Side-chain swaps in a minibinder against a Blastocystis SPX protein

The target is an SPX domain-containing protein from Blastocystis, and the sequence used here may cover just one domain of it. The binding site is mostly helical, bringing together the N-terminal segment, central helices and the C-terminal end, with hydrophobic patches set among many charged side chains.

Target sequence: MKFGKVIRKAVLVCPNDWQDYWMDYKNFKSIIADIEKEKKEKEEKEAGPAKEESENKESIDITSLENEKLFFRELTKSVLMVDNFFKKIQMQYILEVKDLIEEVKKIDSCPREKVEETIESLLERCRVIHGKLLLLEMYAHVNYCGFTKITKKHDRMTGYVTQKKYIQKKVNVTSFSTFKLIRNSVRIVEDQYIVLSKCLSHMKVPPINRSEDVKEVNQSLNEIDKKAEMGL

Starting binder, 78 residues: MDERNDEIRRLLKEVKREMRRRGRPTGNPEKFELIVELIELFLEERSSHRGDEETTELIFRLFRYLLFWLRIEAERRR

The two are predicted to dock like this:
């Protein structure tokens, strides 16, 4: 139910050195509570004990509250932090993908006695960078959801509608709000893995048996793959 | 969100069954289990409005990650 639990799980799944670069959802909830307290205190002072009879009820200008100013200042600072970190890590991983592609191209000139070992090494690199790219996409998604959920909570608690404008103007202009480069990189790595895996399989096939065990395993995996691909 | 969630739950059950049958995957088994738990949390969490579509895409990408590792494990047993 609570988004705070989702973000804590995501932090555990992602690399430890990312732990300081997540939006602080709990802190923003606390600032929203402070906005409500400040608003209520101002309404009580201006209304007085018996001022409810007054037809001159003035709504508090939420934008004048110090905690409202603090909320959006800290939120924008957090959006920039996430965007800067995302761009840094995305650049690192894209370069790793490019390096992988260059090494795959070198297989044709690899000495025959080392080809199998080289392919196995490249398959391991594919596995590693594939996981890295998907975790970076998860980082981006979870932080984006954090920003949409906290602005929704702000609007519900304060009564002022800010979410749509804020997300469009401040969040949707960031690199972490789009996934085209990551998705393309993941597809590239998966394609390389499939090609390399087929090459290795041809080199390792025993001359005597094509085991029914391999057929059964591949059939099960193909069924799972088909369902995952169809659910796009 | 209902039909797609039901399909995702079916796929998750199928992945868990394959993990049980094949044993734990090589590499980072703790990370694998955390990703499964995260998918379950996303399914239970009623996410934000953009989150419905983007969360669904993330869930399927995490399934592709899990399936990728399961396929690797099957090939290594050979």
């Amino acid at each position: 139910m609570k988004f705070g639990k989702v973000i804590r799980k995501a932090v555990l799944v992602c690399p430890n050195d990312w732990q300081d670069y997540w939006m602080d959802y709990k802190n923003f909830k606390s600032i929203i509570a402070d906005i409500e307290k400040e608003k209520k205190e101002k309404e009580e002072k201006e209304a007085g004990p018996a001022k409810e009879e007054s037809e001159n009820k003035e709504s508090i200008d939420i934008t004048s509250l110090e905690n409202e100013k603090l909320f959006f200042r800290e939120l924008t600072k957090s959006v920039l932090m996430v965007d800067n970190f995302f761009k840094k890590i995305q650049m690192q991983y894209i370069l790793e993908v490019k390096d992988l592609i260059e090494e795959v191209k070198k297989i044709d000139s690899c000495p025959r006695e080392k080809v199998e070992e080289t392919i196995e090494s490249l398959l391991e690199r594919c596995r590693v960078i594939h996981g890295k790219l998907l975790l970076l996409e998860m980082y981006a998604h979870v932080n984006y959801c954090g920003f949409t959920k906290i602005t929704k909570k702000h609007d519900r608690m304060t009564g002022y509608v800010t979410q749509k404008k804020y997300i469009q103007k401040k969040v949707n202009v960031t690199s972490f709000s789009t996934f085209k480069l990551i998705r393309n990189s993941v597809r590239i790595v998966e394609d390389q893995y499939i090609v390399l895996s087929k090459c290795l399989s041809h080199m390792k096939v025993p001359p005597i048996n094509r085991s029914e065990d391999v057929k059964e395993v591949n059939q099960s995996l193909n069924e799972i793959d088909k369902k995952a691909e169809m659910g796009l | 969100m209902d039909e797609r969630n039901d399909e995702i739950r079916r796929l998750l059950k199928e992945v868990k069954r394959e993990m049980r049958r094949r044993g734990r995957p090589t590499g980072n088994p703790e990370k694998f289990e955390l990703i499964v738990e995260l998918i379950e949390l996303f399914l239970e969490e009623r996410s934000s409005h953009r989150g419905d579509e983007e969360t669904t895409e993330l869930i399927f990408r995490l399934f592709r990650y899990l399936l990728f590792w399961l396929r690797i494990e099957a090939e290594r047993r050979r």

Binder helix 2 starts out against target Val6, Lys9, Val13 and Met138. Binder helix 3 runs past target His141, Glu137, His130, Arg127 and Tyr193, while helix 1 lies near the target's C-terminal end. All structures and effects on binding are computed estimates, and none has been tested by experiment. Each mutant is made from the running best, initially the starting binder, and compared with it.

1. The short version for Tyr65→His: likely no change in predicted binding. On helix 3, the tyrosine rests against target His130, Gly131 and Leu134. The smaller histidine ring stays with His130 and Leu134 and adds a hydrogen bond to His130, which may offset the lost surface. The swap is not kept.

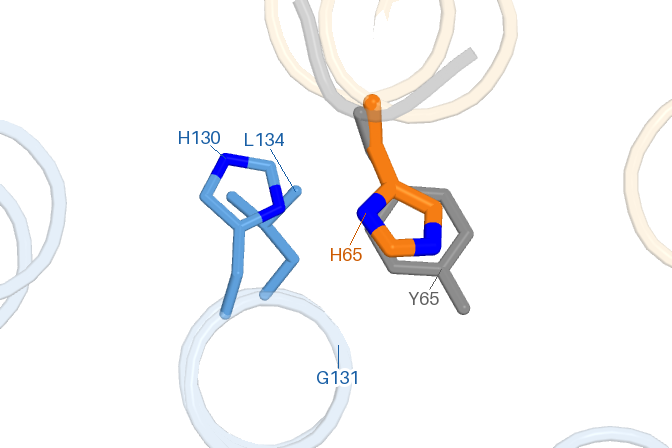
Tyr65→His with target His130, Gly131 and Leu134, showing the old side chain in gray, the new one in orange and target residues in blue. Each close-up shows one of several predicted models, with close polar atoms joined by dashes; a bond that most other predictions lack is treated as absent in the text.

2. In the Glu7→Arg + Leu58→Trp mutant, predicted recognition of the target is intact. Position 7 on helix 1 only grazes target Lys227, whichever charge it carries. On helix 3, tryptophan keeps the leucine's contacts with target Met138 and His141 and extends to Glu137. There seems to be room for a larger residue, but the pair brings no gain and is dropped.

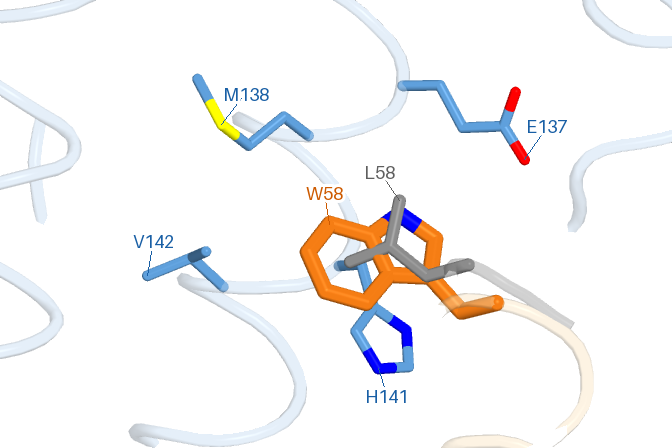
Leu58→Trp with target Glu137, Met138, His141 and Val142.

3. The Arg21→Tyr mutant is predicted to bind the target about as well as the running best. Neither residue makes a lasting target contact from this helix 1 position, which probably explains the indifference. The binder shifts in the model, and the swap is not retained.

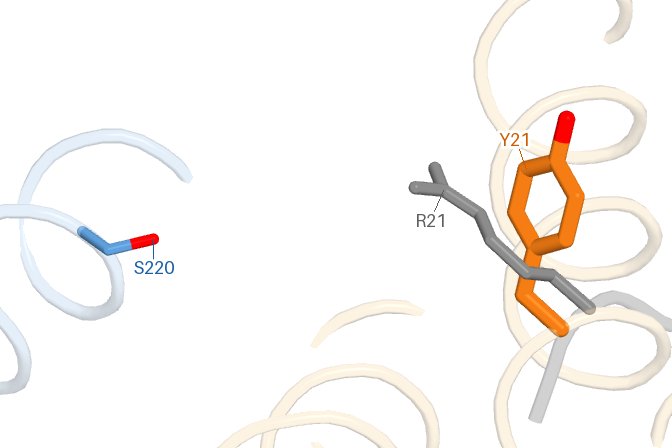
Arg21→Tyr with target Ser220.

4. With Glu14→Lys + Glu18→Asp, the computed affinity of the binder stays where it was. Neither helix 1 glutamate engages the target consistently, and nor does the new aspartate. The lysine gains a hydrogen bond to target Ser220 and a salt bridge to Glu223 as the binder moves. Such polar pairs compete with water and may add little. Both swaps are left behind.

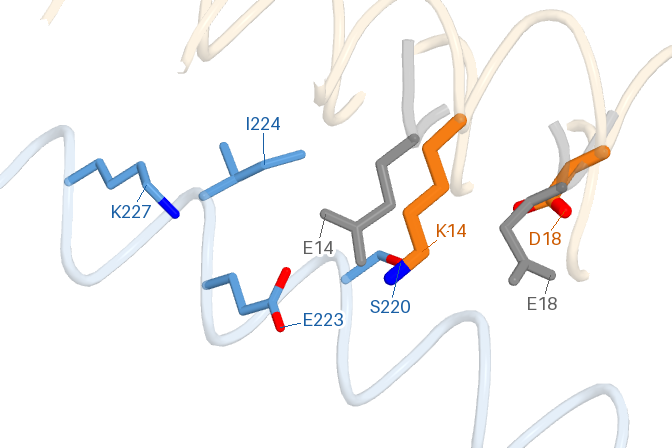
Glu14→Lys + Glu18→Asp with target Ser220, Glu223, Ile224 and Lys227.

5. For the Phe68→Met + Ile72→Arg mutant, modelled binding probably persists unchanged. On helix 3, the phenylalanine contacts target His130, Glu190 and Tyr193, and the isoleucine also meets Tyr193. Both replacements lie against target Arg127 instead. The new arginine forms a salt bridge with target Glu124 but sits near the positive charge of Arg127, so gains and losses may cancel. Neither swap is kept.

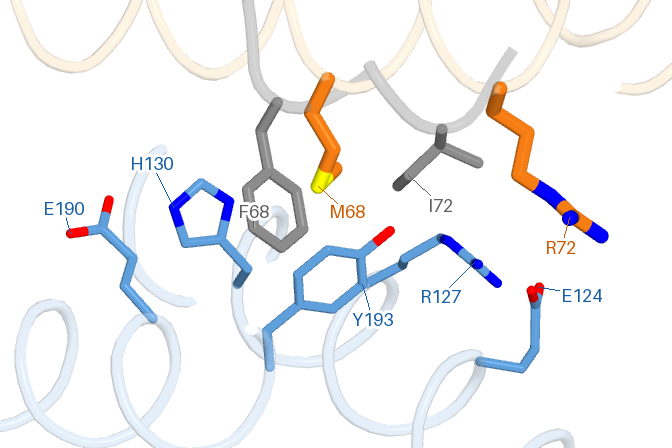
Phe68→Met + Ile72→Arg with target Glu124, Arg127, His130, Glu190 and Tyr193.

6. What Arg61→Phe produces in the prediction is unaltered binding. This helix 3 arginine forms a salt bridge with target Glu137 while lying close to the like-charged target Arg183. Phenylalanine touches both, with neither the attraction nor the repulsion. A large neutral side chain thus seems to serve equally well, and the running best keeps its arginine.

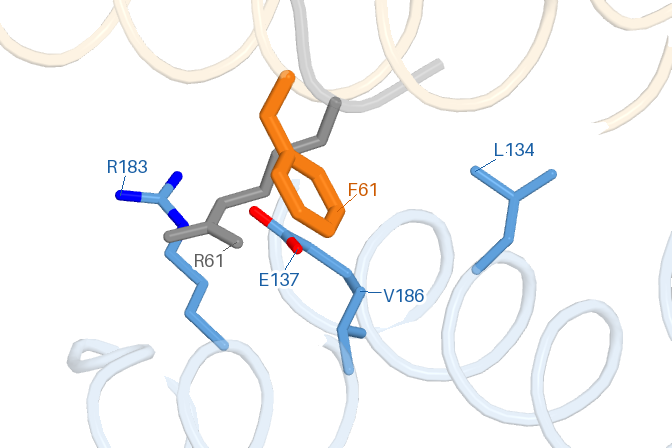
Arg61→Phe with target Leu134, Glu137, Arg183 and Val186.

7. The short version for Arg71→Glu: no change in binding is expected. The helix 3 arginine has no consistent partner in the starting complex, whereas glutamate pairs with target Arg210 in a shifted pose. The cost of stripping water from both charges may absorb the benefit. The swap is not carried forward.

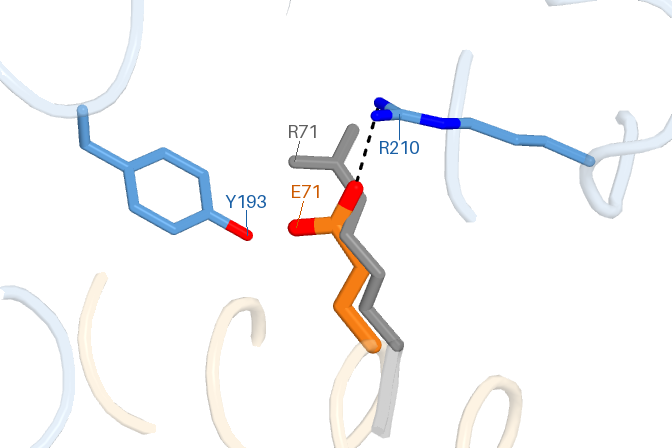
Arg71→Glu with target Tyr193 and Arg210, the old binder overlaid on the new pose.

8. In the Leu38→Lys mutant, predicted recognition of the target is poorer. The helix 2 leucine nestles among target Val6, Lys9 and Met138. The mutant cannot be placed reliably on the target, so its contacts are unknown. A plausible cause is the introduction of a positive charge into a largely hydrophobic patch beside target Lys9. The swap is discarded.

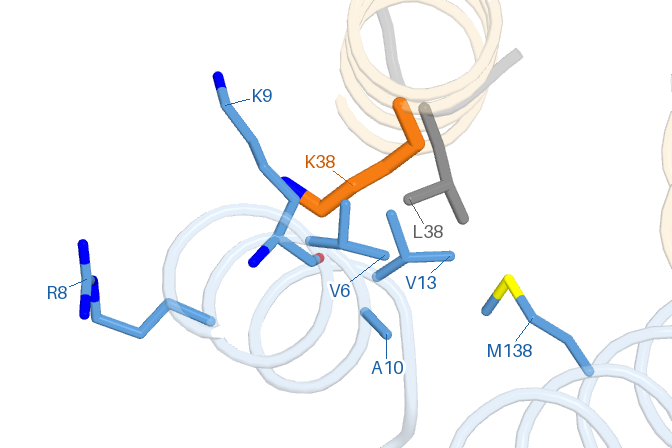
Leu38→Lys overlaid on the earlier design's pose, with target Val6, Arg8, Lys9, Ala10, Val13 and Met138.

9. The Ser48→Glu + Arg71→Phe mutant is expected to bind about as well as the running best. Neither original residue holds a steady contact. Glu48, in the binder loop between helices 2 and 3, hydrogen bonds to the backbone of target Met1, and the phenylalanine leans on target Val217. The binder shifts, and the added contacts do not explain the flat result. Neither swap stays.

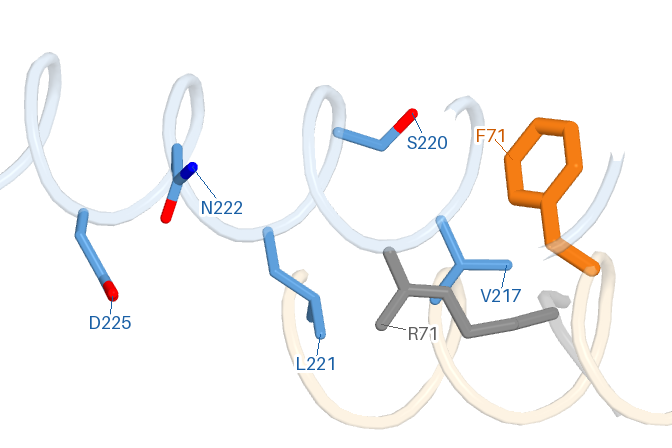
Arg71→Phe with target Val217, Ser220, Leu221, Asn222 and Asp225.

10. With Glu54→Asp, the predicted affinity of the binder for the target rises. Near the start of helix 3, the glutamate only brushes target His141, while aspartate makes a hydrogen bond to target Thr148. Binder Glu37 also settles against target Lys9. Aspartate carries the same charge on a shorter, less flexible side chain, so the gain may come from better placement. This mutant becomes the running best.

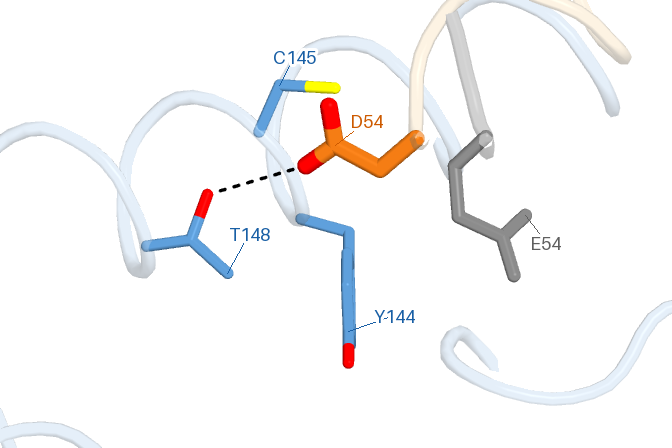
Glu54→Asp with target Tyr144, Cys145 and Thr148, the old binder overlaid on the new pose.

11. For the Ser47→Leu + Gly51→Glu mutant, modelled binding probably deteriorates. Neither original loop residue has a stable target contact, and the mutant yields no trustworthy arrangement of the complex. Glycine allows backbone angles that other residues resist, so replacing it may strain the loop, though this mutant cannot separate the two swaps. The pair is rejected.

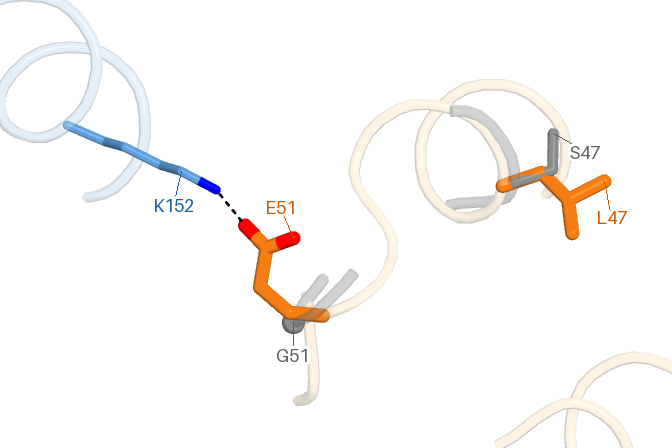
Ser47→Leu + Gly51→Glu with target Lys152.

12. What Ser47→Leu + Tyr65→His produces is tighter predicted binding. Leucine lightly touches target Met1, where serine had no partner. Histidine hydrogen bonds to target His130 and retains the tyrosine's contacts with His130, Gly131 and Leu134. The binder repositions: its Thr55 gains a hydrogen bond to target His141, and its Glu45 gives up a salt bridge with target Lys149. Tyr65→His alone is neutral in the starting binder, so the leucine or the combination may be responsible. The result also points to Gly51→Glu as the liability in mutant 11. Both swaps join Asp54 in the running best.

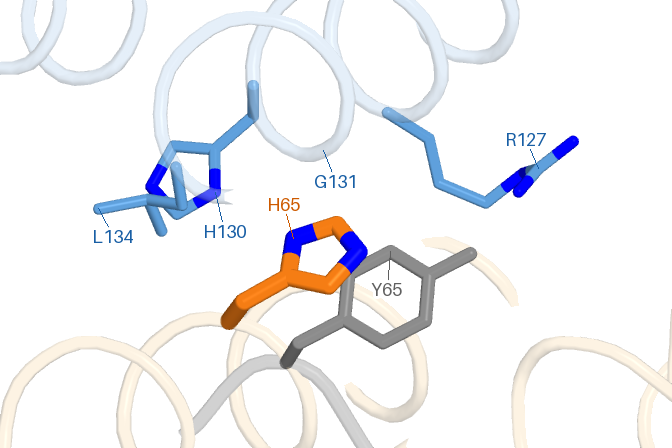
Tyr65→His with target Arg127, His130, Gly131 and Leu134.

13. The short version for Leu38→Met + Glu75→Ile: likely better binding, as modelled. Methionine preserves the leucine's current contacts with target Lys9, Val13 and Met138 and adds Ala10. Unlike the lysine tried here, it offers flexibility without charge. Near the end of helix 3, isoleucine keeps the glutamate's contact with target Tyr193 and trades a hydrogen bond to Ser197 for contact with Leu123. Either swap could improve the hydrophobic fit, and both enter the running best.

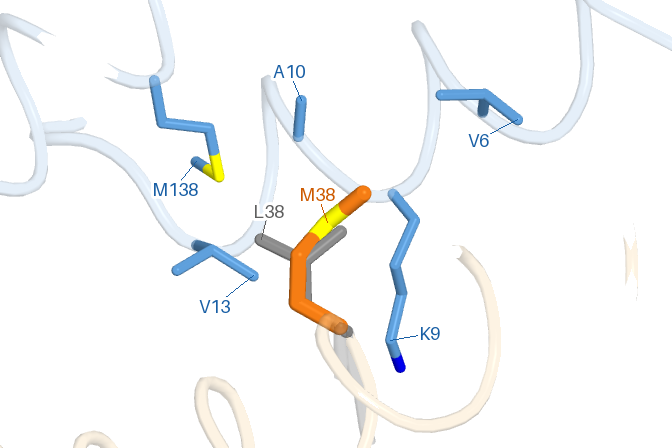
Leu38→Met with target Val6, Lys9, Ala10, Val13 and Met138.

14. In the Arg61→Gly + Arg71→His mutant, predicted recognition of the target is far poorer. Binder Arg61 lies along target Leu134, Glu137 and Arg183, and glycine gives up nearly all of this, including the Glu137 salt bridge. Binder Arg71 by now contacts target Tyr193 and Leu221, hydrogen bonds to Asn222 and pairs with Asp225, whereas histidine reaches only Tyr193 and Val214. Glycine could both leave a gap and destabilize helix 3, but both swaps remove contacts. The pair is dropped.

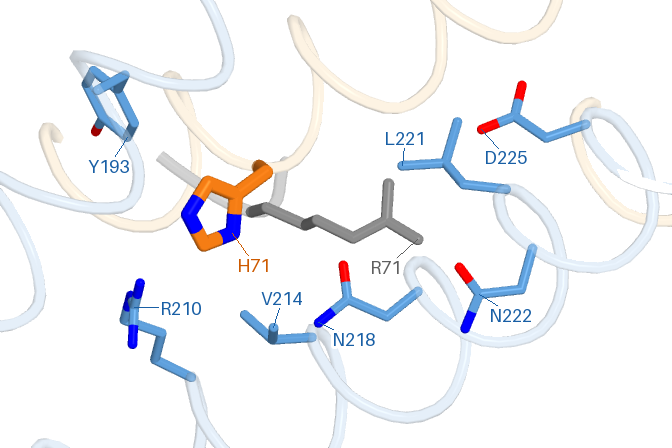
Arg71→His with target Tyr193, Arg210, Val214, Asn218, Leu221, Asn222 and Asp225.

15. The Lys31→Arg + Thr55→Ser mutant is predicted to bind about as well as the running best. On helix 2, arginine keeps the lysine's hydrogen bond to the backbone of target Val13 and adds packing against Val13 and Leu135. On helix 3, serine loses the threonine's hydrogen bond to target His141. The effects may cancel or may each be small, and neither swap is adopted.

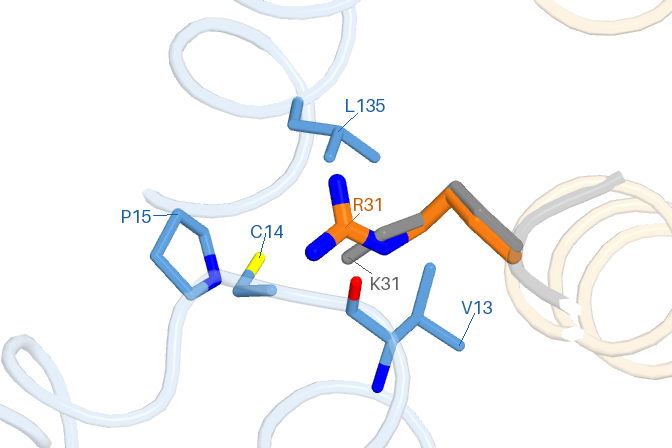
Lys31→Arg with target Val13, Cys14, Pro15 and Leu135.

16. With Trp69→Met, the computed affinity for the target falls. Both side chains rest on target Arg127 from helix 3, so the partner alone does not explain the loss. A broad aromatic ring may suit arginine's flat, charged group better than a thin methionine does. Elsewhere, binder Leu34 loses touch with target Leu12, and binder Phe68 with target Glu190. The tryptophan stays.

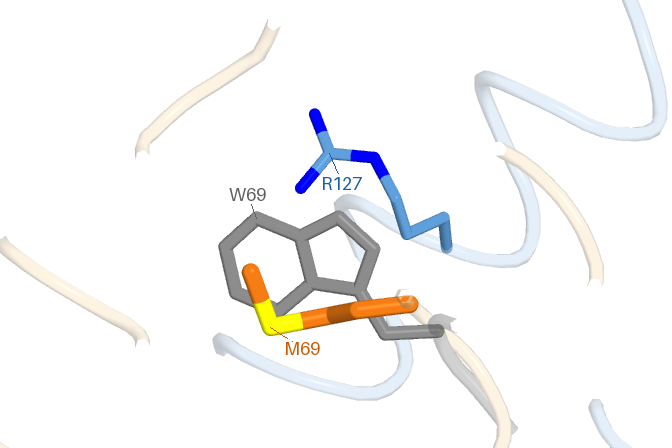
Trp69→Met with target Arg127.

17. For the Lys31→Arg + Arg71→His mutant, modelled binding probably persists unchanged. Binder Arg31 behaves as in mutant 15. Histidine again gives up the links to target Leu221, Asn222 and Asp225, but it meets Val214 and here hydrogen bonds to Tyr193. Its tolerance in this mutant suggests that Arg61→Gly drives the large loss in mutant 14. The running best is unchanged.

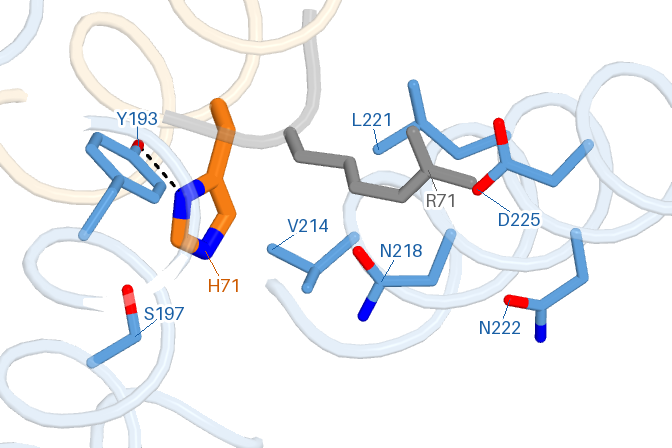
Arg71→His with target Tyr193, Ser197, Val214, Asn218, Leu221, Asn222 and Asp225.

The best design overall is mutant 13, which carries Leu38→Met + Ser47→Leu + Glu54→Asp + Tyr65→His + Glu75→Ile. Its predicted binding is far better than that of the starting binder, and its interface is modelled with confidence.

Final binder: MDERNDEIRRLLKEVKREMRRRGRPTGNPEKFELIVEMIELFLEERLSHRGDEDTTELIFRLFRHLLFWLRIEAIRRR

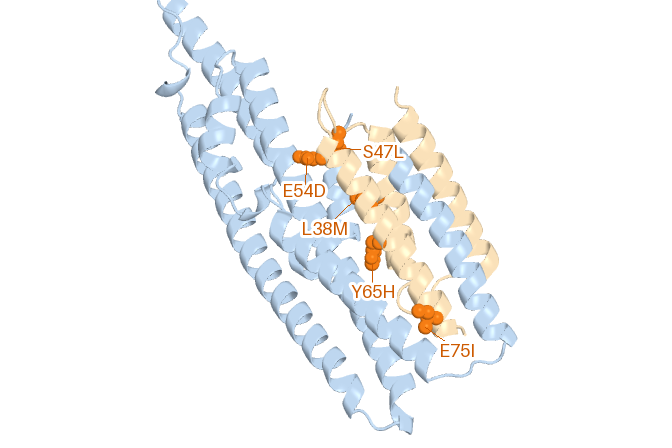
The whole final complex, with the target in pale blue, the binder in pale orange and side chains that differ from the start as orange spheres.

Against the target's N-terminal segment, the predictions favor nonpolar side chains on helix 2 and the following loop. Binder Met38 sits among target Lys9, Ala10, Val13 and Met138, supported by binder Leu41 and Phe42. In the final model, binder Leu47 covers target Phe3 and Val6.

Along helix 3, which carries most of the interface, they favor a short acidic residue at 54, although its hydrogen bond to target Thr148 is not evident in the final model. Position 61 appears to need bulk more than charge, as arginine and phenylalanine both serve beside target Glu137. The favored design also has histidine at 65 bonded to target His130, tryptophan at 69 against target Arg127, and isoleucine at 75 by target Leu123 and Tyr193. The gains at binder positions 47 and 65, and at 38 and 75, are established only as pairs.

The predictions argue against lysine at binder position 38 and methionine in place of the tryptophan at 69, and, less directly, against glycine at 61 or glutamate in place of the loop glycine at 51. Mutants with new salt bridges from positions 14, 71 or 72 bring no predicted gain, so this target appears to reward close side-chain fit more than additional charge pairs.